The target was a DUF982 domain-containing protein from Alphaproteobacteria: MQKNHFEVPVTVKTGNEGDSKVLSSPREASDYLLNGWQGKRSAKHRAALQACHDAVSSGKPAMTARRAFVAAAREADLLVSDKVPG

The starting antibody Fv, numbered sequentially along each chain: VH: QVQLVQSGAEVKKPGASVKVSCKASGYTFTDYAMHWVRQAPGQGLEWVGWIYIDNGRAFYAQKFRGRVTMTRDTSISTAYMELSRLRSDDTAVYYCARGLTPGKVWDWALDPWGRGTLVTVSS VL: QAVLTQPPSVSGAPGQRVTISCTGSSSNIGDGNGVHWYQQLPGTAPKLLIYENNKRASGVPDRFSGSKSGTSASLAITGLQAEDEADYYCQSEDDDTGDLVFGGGTQLTVL

This is the structural model for those sequences.
Amino acid sequence: MQKNHFEVPVTVKTGNEGDSKVLSSPREASDYLLNGWQGKRSAKHRAALQACHDAVSSGKPAMTARRAFVAAAREADLLVSDKVPG
Amino acid sequence: QVQLVQSGAEVKKPGASVKVSCKASGYTFTDYAMHWVRQAPGQGLEWVGWIYIDNGRAFYAQKFRGRVTMTRDTSISTAYMELSRLRSDDTAVYYCARGLTPGKVWDWALDPWGRGTLVTVSS
Amino acid sequence: QAVLTQPPSVSGAPGQRVTISCTGSSSNIGDGNGVHWYQQLPGTAPKLLIYENNKRASGVPDRFSGSKSGTSASLAITGLQAEDEADYYCQSEDDDTGDLVFGGGTQLTVL
């Protein structure tokens, strides 16, 4: 039972056009927000980082972190998919 | 009372590395971010980066990325900043400063500050 | 170059009011990020004076106040005292880089 797992992964852009990465947990999302983020580090970016931290450290729901992350990634035009592949 | 006690002054040659320590007391060390800020002689304040103590994750100012590493040892409530490939223009007082708000992975206001560690880089 | 622009120096007589400006851009102060102010007495570490634009840190007298409008912020000191002679720095964060950013500092002289 890890509460820190996304039921549906999120796919985001990395580096060059066409490159992507699948994020399956708040921990992976946090690492991307901190060190892989190519967009503005806006209020939504900060909220996503906080929500991912809270999921990892305080056991808060991974779905709350996922929603915050998707909102930030969409704003920054980094979101490739927030749905099951296929 | 909250205190940040920094290691003593260092003299280094160009190309070397330096590791500055910052021992915290009087608060829950793992609840806060720790920032590092430097000040060259006669100059203003320049942010180097921060580390969130609980999880050890750090974010570095663009200028220092690739040369700085921030770590901590929670067993002795001590944060560290290591700067490599030193140049003469790295001569500065290096401050540790705590983020103001517990529970935030990043924090924008800084309180309290350590007394600073002078690092002199000369040939 | 400092990201936030402050006047290099200001001066005032005891009892007077001085203000110190801090000018940023749309990527920092103009993005709604808070402005914080620090006092640095000669030979000492900076000390937090004002955080989140206008909140005084513990122990800071009410003659220190802060404000923010648009891309700029201001620190006001009323009833100027000799002990206020110090360097003052504003600070915010830049949303484009993720860095904390400081002003270049303002040296206050009390005449």

All structures and changes in binding described here were computed from predicted interfaces, not measured.

The first variant put aspartate in place of heavy-chain Asn55 and tryptophan in place of heavy-chain Phe59, and predicted affinity decreased relative to the starting design. Asn55 had only grazed target His53, while Phe59 had rested against target Leu34 and Arg41. The variant could not be placed reliably on the target, so the cause stayed unclear.

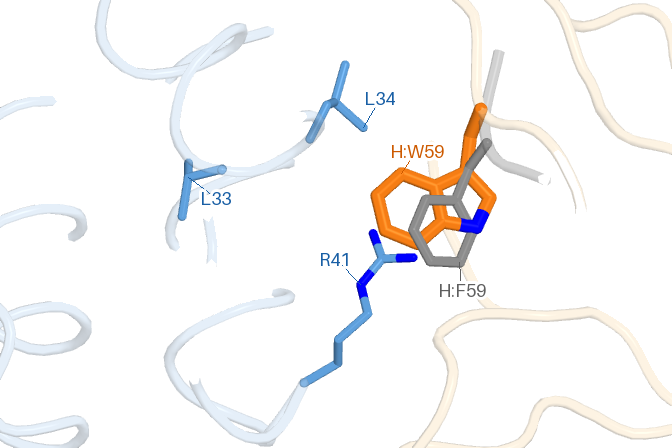
Tryptophan in place of heavy-chain Phe59 near target Leu34 and Arg41, with the old side chain gray, the new one orange and target residues blue. The close-ups each come from a single predicted structure, whose polar contacts are dashed; the discussion ignores those that don't recur across predictions.

Methionine in place of both heavy-chain Trp50 and Lys104 was predicted to be very harmful. Trp50 had lain against target Leu34, whereas Lys104 had scarcely reached target Gln50. Losing the aromatic contact seemed the likelier cause, but no dependable structure emerged to support this.

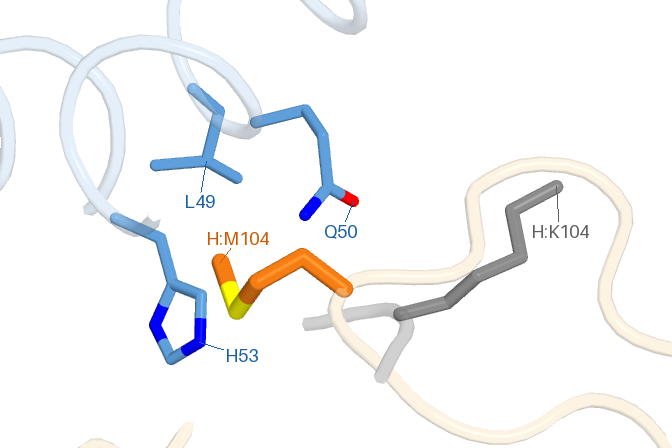
Methionine in place of heavy-chain Lys104, overlaid on the earlier pose beside target Leu49, Gln50 and His53.

With lysine in place of heavy-chain Phe59 and threonine in place of heavy-chain Gly103, the predicted effect was negative. The phenylalanine had covered target Leu34 and Arg41, and the glycine had made a backbone hydrogen bond to target Gln50. The new arrangement was too uncertain to show what became of either contact.

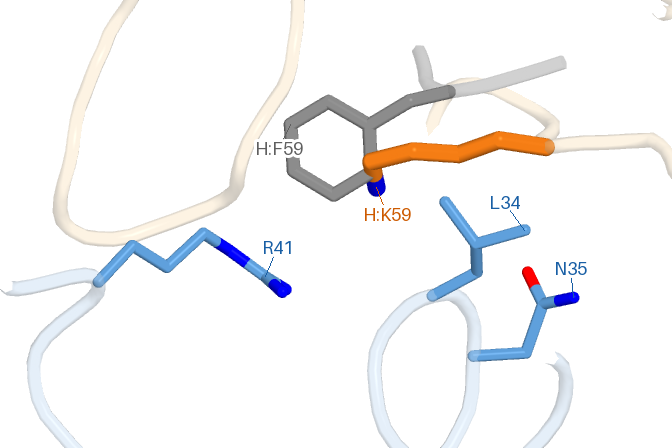
Lysine in place of heavy-chain Phe59, with target Leu34, Asn35 and Arg41.

Valine in place of heavy-chain Ala58, together with aspartate in place of heavy-chain Trp108, was computed to be strongly unfavorable. Ala58 had only brushed target Leu34, and Trp108 had no consistent target contact in the starting design. These contacts did not explain the loss, and the variant gave no trustworthy binding geometry.

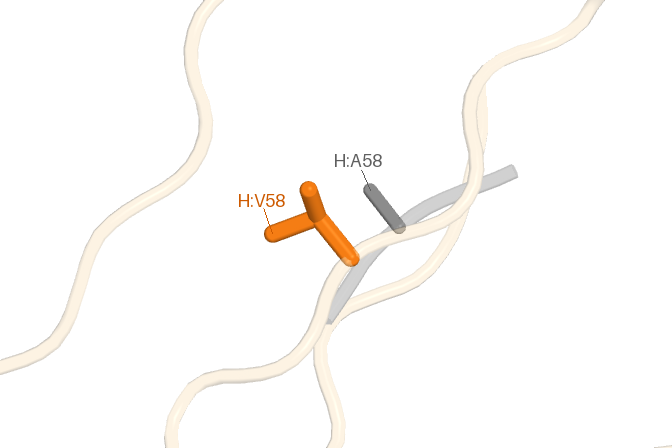
Valine in place of heavy-chain Ala58, with no target residue near enough to draw.

Isoleucine in place of heavy-chain Asp54 and proline in place of heavy-chain Ala58 were predicted to be harmless as a pair, though no improvement. Ile54 settled against target Ser57, which the aspartate had hardly reached. However, Pro58 lost the faint contact with target Leu34, and light-chain Asp95 stopped packing against target Arg41. These small changes may have cancelled, and the starting design was kept.

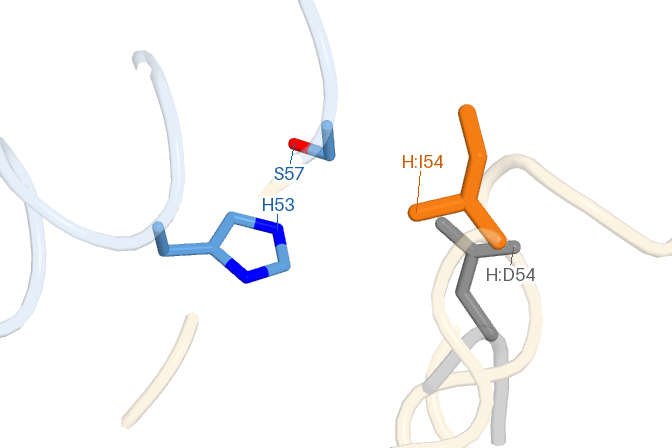
Isoleucine in place of heavy-chain Asp54, beside target His53 and Ser57.

The next variant carried arginine in place of heavy-chain Tyr52 and aspartate in place of light-chain Asn33. Predicted affinity decreased sharply. Tyr52 had leaned on target His53, and Asn33 had hydrogen-bonded to target Arg46. Both neutral contact residues became charged, but without a reliable model of the complex neither could be singled out.

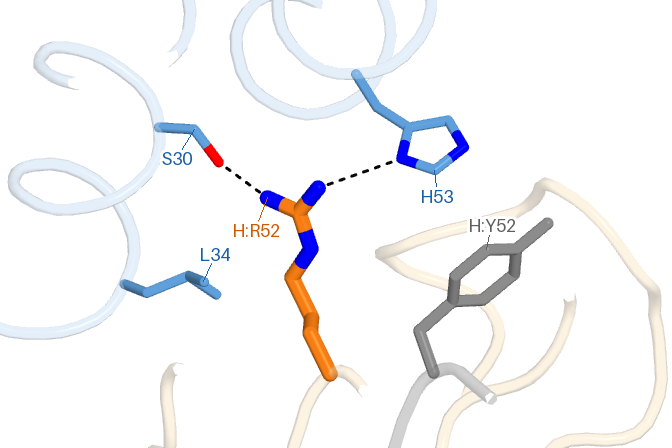
Arginine in place of heavy-chain Tyr52, with target Ser30, Leu34 and His53.

Serine in place of heavy-chain Gly103 and phenylalanine in place of heavy-chain Val105 had a strongly negative predicted effect. Val105 had fitted against target Leu49, Gln50 and His53, close to the backbone hydrogen bond from Gly103. A phenyl ring may have been too bulky against this helix, although the variant's placement was uncertain and the serine could also have mattered.

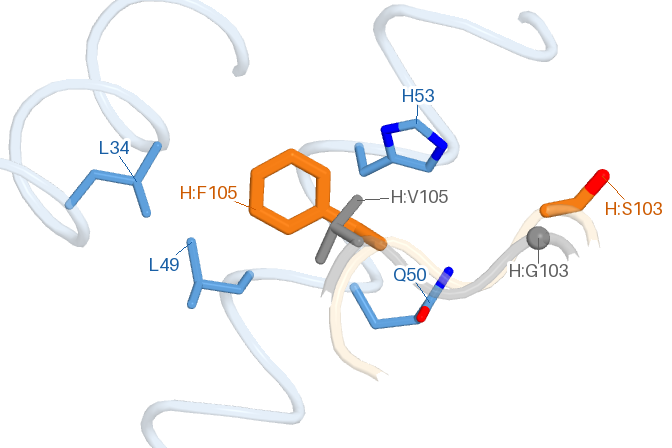
Phenylalanine in place of heavy-chain Val105 and serine in place of Gly103, near target Leu49, Gln50 and His53.

Leucine in place of heavy-chain Asn55 and tyrosine in place of heavy-chain Arg57 increased predicted affinity greatly. Arg57 had formed a salt bridge with target Asp31 and touched Leu34, but it also lay against the like-charged target Arg27. Tyr57 instead hydrogen-bonded to target Ser30 and packed across Ser30, Leu34, Leu49 and His53. Leu55 covered target His53, Val56 and Ser57, where asparagine had made almost no contact, and heavy-chain Asp54 gained a hydrogen bond to target His53.

The pair probably helped by burying nonpolar helical surface and relieving charge repulsion. Both substitutions were carried forward in what became the best design so far.

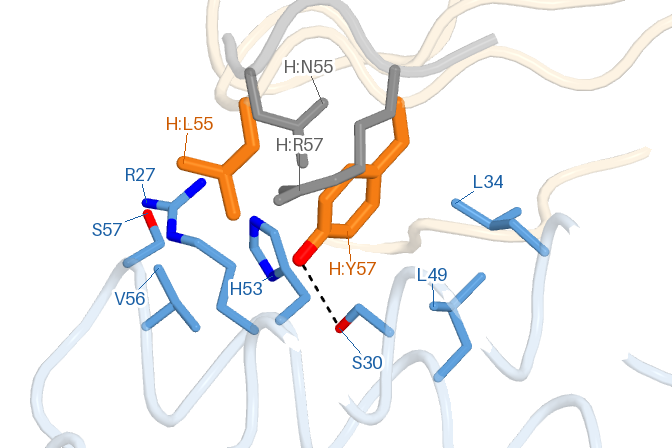
Tyrosine in place of heavy-chain Arg57 and leucine in place of Asn55, with target Arg27, Ser30, Leu34, Leu49, His53 and Val56.

On that design, glutamine in place of heavy-chain Tyr52 and aspartate in place of heavy-chain Trp108 were computed to be highly unfavorable. Gln52 still met target His53, but Asp108 lost the packing that Trp108 had by then made against target Arg46. Heavy-chain Asp54 and Tyr57 also lost their hydrogen bonds to target Ser57 and Ser30, respectively. One or both aromatic rings may have steadied the wider interface.

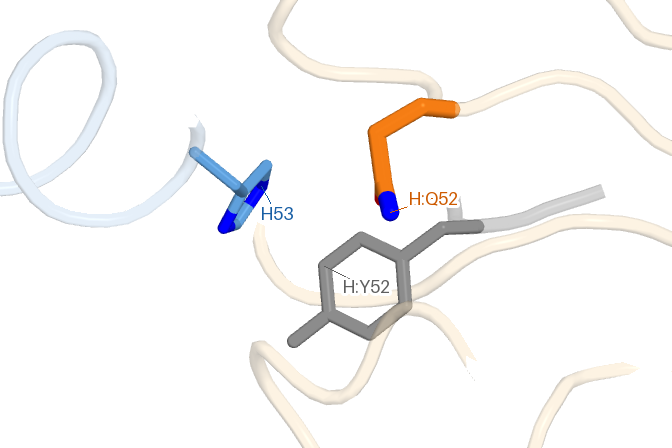
Glutamine in place of heavy-chain Tyr52, next to target His53.

Glutamate in place of light-chain Asp95, with aspartate in place of light-chain Gly98, was predicted to be severely harmful. Asp95 had packed against target Arg41, bonded to it backbone to backbone, and formed a salt bridge with target Arg46. Glu95 held none of these contacts, while Asp98 took up a bridge to Arg46 where glycine had merely skimmed Arg41. The antibody shifted and lost heavy-chain interactions with target Ser30, Val56 and Ser57, suggesting that the exact placement of the acid mattered.

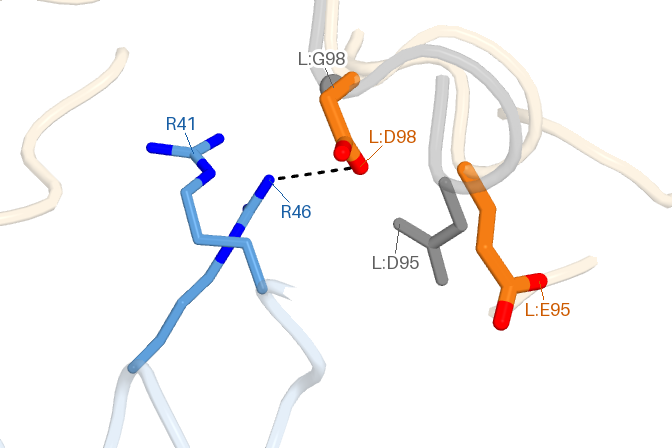
Glutamate in place of light-chain Asp95 and aspartate in place of Gly98 near target Arg41 and Arg46, with the old binder overlaid on the new pose.

Tyrosine in place of light-chain Glu93 was predicted to be helpful. The glutamate had formed a salt bridge with target Arg46. The tyrosine lay against both target Arg41 and Arg46 and hydrogen-bonded to the Arg41 backbone. With light-chain Asp95 already supplying a countercharge, covering the long arginine side chains was apparently worth more than another acid. This became the best design so far.

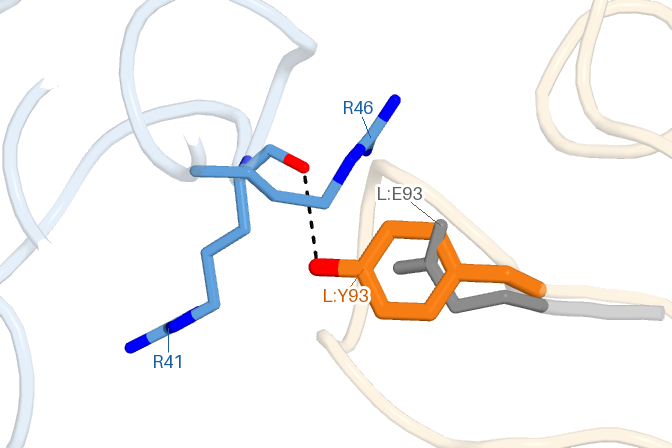
Tyrosine in place of light-chain Glu93, with target Arg41 and Arg46.

With asparagine in place of heavy-chain Gly103 as the only substitution, predicted affinity decreased steeply. The backbone hydrogen bond to target Gln50 survived, but heavy-chain Asp54 lost its hold on target His53, and heavy-chain Tyr57 came away from target Leu49. The cost therefore seemed to arise indirectly, in the neighboring loop.

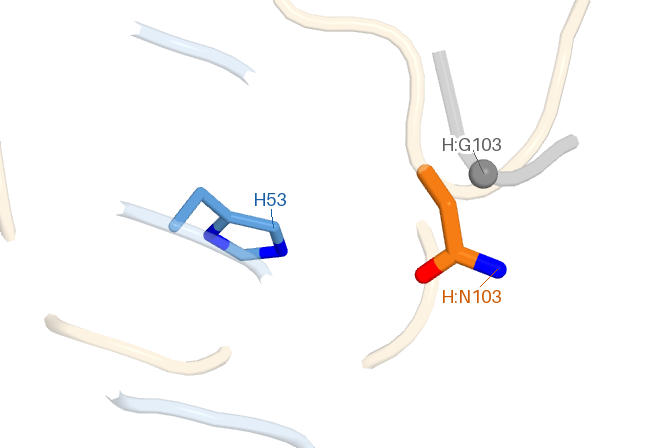
Asparagine in place of heavy-chain Gly103, near target His53.

Lysine in place of heavy-chain Tyr57 was combined with proline in place of heavy-chain Val105, and the predicted effect was strongly negative. Lys57 formed a salt bridge with target Asp31 and still touched Leu34, but gave up target Ser30, Leu49 and His53. Pro105 lost target Leu49 and the backbone hydrogen bond to Gln50, consistent with proline having no amide hydrogen. Heavy-chain Asp54 and Leu55 lost contacts too, and the new salt bridge evidently did not compensate.

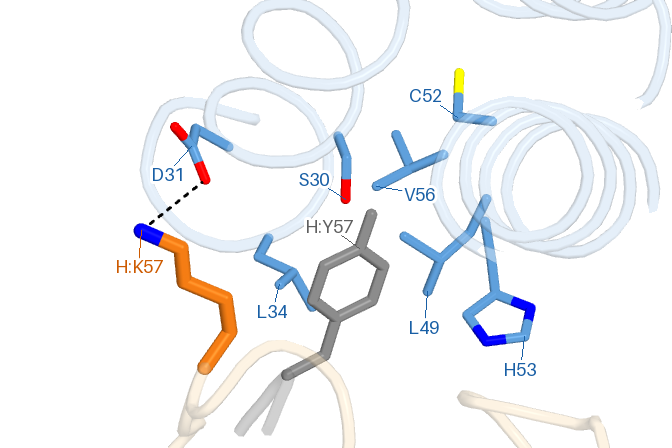
Lysine in place of heavy-chain Tyr57, among target Ser30, Asp31, Leu34, Leu49 and His53.

Histidine in place of heavy-chain Lys104 and aspartate in place of heavy-chain Trp108 were computed to be very unfavorable. Lys104 had made only glancing contact with target Gln50, while Trp108 had rested on target Arg46. No credible complex was obtained. Every variant containing Asp108 fared much worse, which pointed to that substitution, although it was never tested alone.

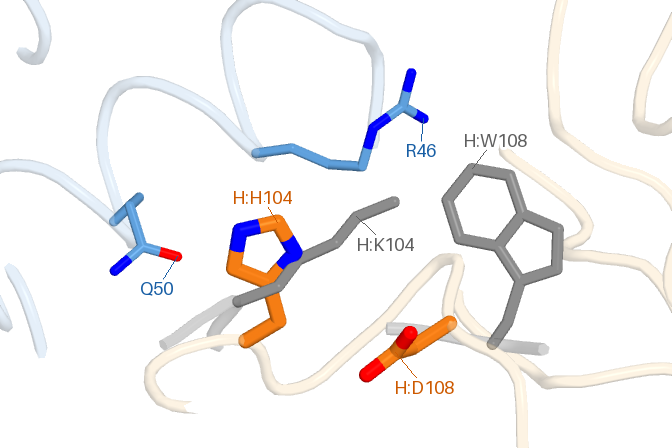
Histidine in place of heavy-chain Lys104 and aspartate in place of Trp108, with target Arg46 and Gln50.

Phenylalanine in place of heavy-chain Leu55 and glutamate in place of light-chain Tyr93 brought a large decrease in predicted affinity. Phe55 retained target His53 and Val56 but not Ser57, and Glu93 lost target Arg41 and hardly reached Arg46. Heavy-chain Tyr52 gained a hydrogen bond to target His53, while heavy-chain Asp54 and Tyr57 shed contacts. Undoing the earlier gain at position 93 probably contributed, and the larger ring at 55 may have added to the cost.

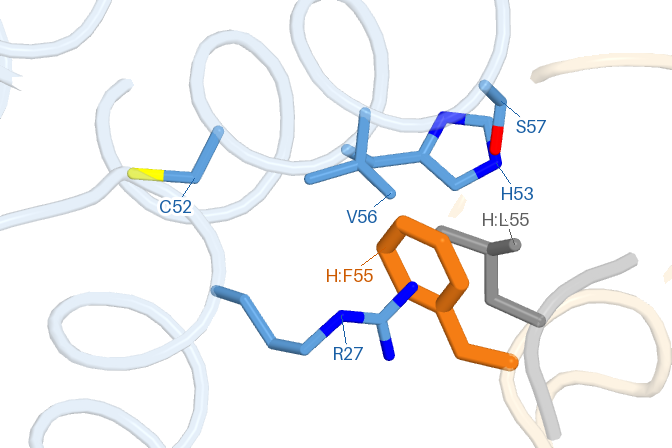
Phenylalanine in place of heavy-chain Leu55, near target His53, Val56 and Ser57.

Threonine in place of heavy-chain Ala58 and isoleucine in place of light-chain Tyr93 were computed to be favorable. Thr58, like alanine, only brushed target Leu34. Ile93 stayed against target Arg46 but gave up the tyrosine's contacts with Arg41, and light-chain Asp95 gained contact with target Ser42. The tyrosine's hydrogen bond thus appeared dispensable, though neither substitution could be credited alone. Both were kept in the best design so far.

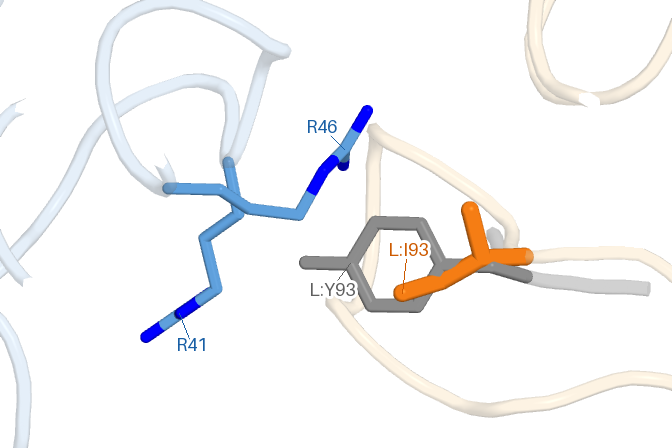
Isoleucine in place of light-chain Tyr93, beside target Arg41 and Arg46.

Leucine in place of heavy-chain Gly103 and methionine in place of heavy-chain Trp106 left predicted affinity about unchanged. Leu103 preserved the backbone hydrogen bond to target Gln50. Met106 kept target Arg46 but lost the tryptophan's reach to His45 and Leu49, while heavy-chain Trp50 regained contact with target Leu34. Tolerance of leucine here argued against size alone explaining the asparagine result. The pair was not carried forward.

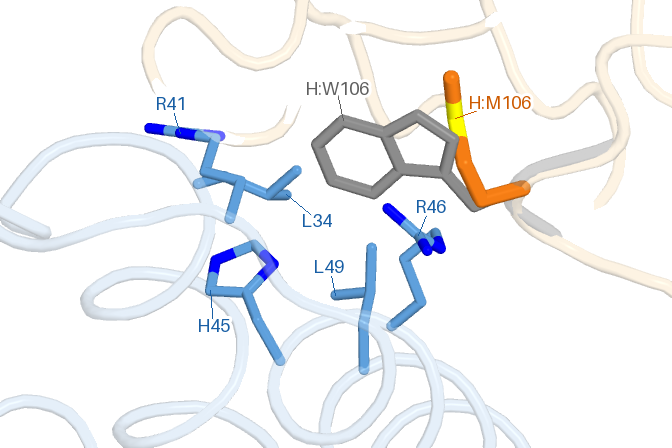
Methionine in place of heavy-chain Trp106, with target His45, Arg46 and Leu49.

Tyrosine in place of heavy-chain Leu55 was predicted to be very harmful. It kept the leucine's contacts with target His53, Val56 and Ser57 and added Arg27. Yet heavy-chain Asp54 lost its hydrogen bonds to target His53 and Ser57, and heavy-chain Tyr57 left target Leu49. As in the phenylalanine variant, an aromatic ring here seemed to unsettle its neighbors.

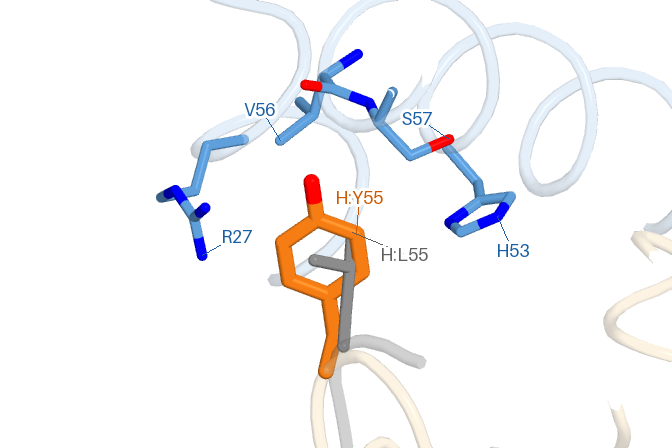
Tyrosine in place of heavy-chain Leu55, near target Arg27, His53, Val56 and Ser57.

The best design overall carried heavy-chain Leu55, Tyr57 and Thr58 and light-chain Ile93. Its interface was modelled with confidence, and its predicted affinity was far above that of the start.

Its sequence: VH: QVQLVQSGAEVKKPGASVKVSCKASGYTFTDYAMHWVRQAPGQGLEWVGWIYIDLGYTFYAQKFRGRVTMTRDTSISTAYMELSRLRSDDTAVYYCARGLTPGKVWDWALDPWGRGTLVTVSS VL: QAVLTQPPSVSGAPGQRVTISCTGSSSNIGDGNGVHWYQQLPGTAPKLLIYENNKRASGVPDRFSGSKSGTSASLAITGLQAEDEADYYCQSIDDDTGDLVFGGGTQLTVL

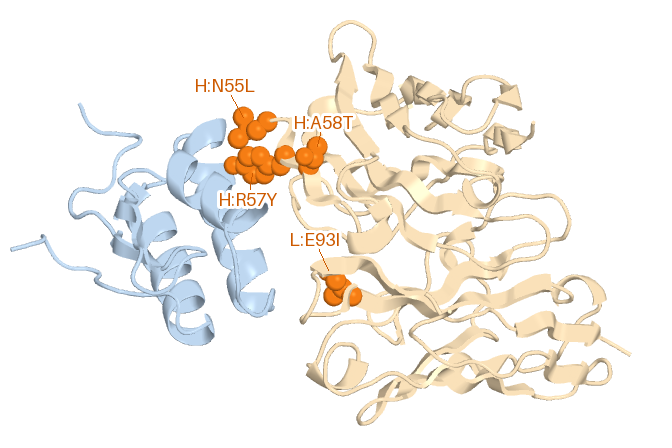
The whole final complex, with the target pale blue, the binder pale orange and side chains that differ from the start as orange spheres.

Against the target's helices, the predictions favored uncharged, closely fitting side chains: leucine at heavy-chain 55 over target His53, Val56 and Ser57, and tyrosine at heavy-chain 57 spanning target Ser30, Leu34, Leu49 and His53. Heavy-chain Tyr52 and Asp54 added packing and hydrogen bonding at target His53, although the aspartate appeared replaceable. Heavy-chain Gly103 and Val105 held target Gln50 through backbone hydrogen bonds.

Around target Lys40, Arg41 and Arg46, the predictions favored well-placed acids amid nonpolar packing. Light-chain Asp31 paired with Lys40, light-chain Asp95 joined the Arg41 backbone and bridged to Arg46, and light-chain Asn33 hydrogen-bonded to Arg46. Heavy-chain Phe59, Trp106 and Trp108 covered the arginines, along with isoleucine or tyrosine at light-chain 93.

The clearest things to avoid, each compared in isolation, were tyrosine at heavy-chain 55, asparagine at heavy-chain 103 and glutamate at light-chain 93. On the weaker evidence of paired substitutions, the predictions also disfavored a positive charge at heavy-chain 57, phenylalanine or proline at heavy-chain 105, aspartate at heavy-chain 108, and replacing heavy-chain Trp50, Tyr52 or Phe59 or light-chain Asp95.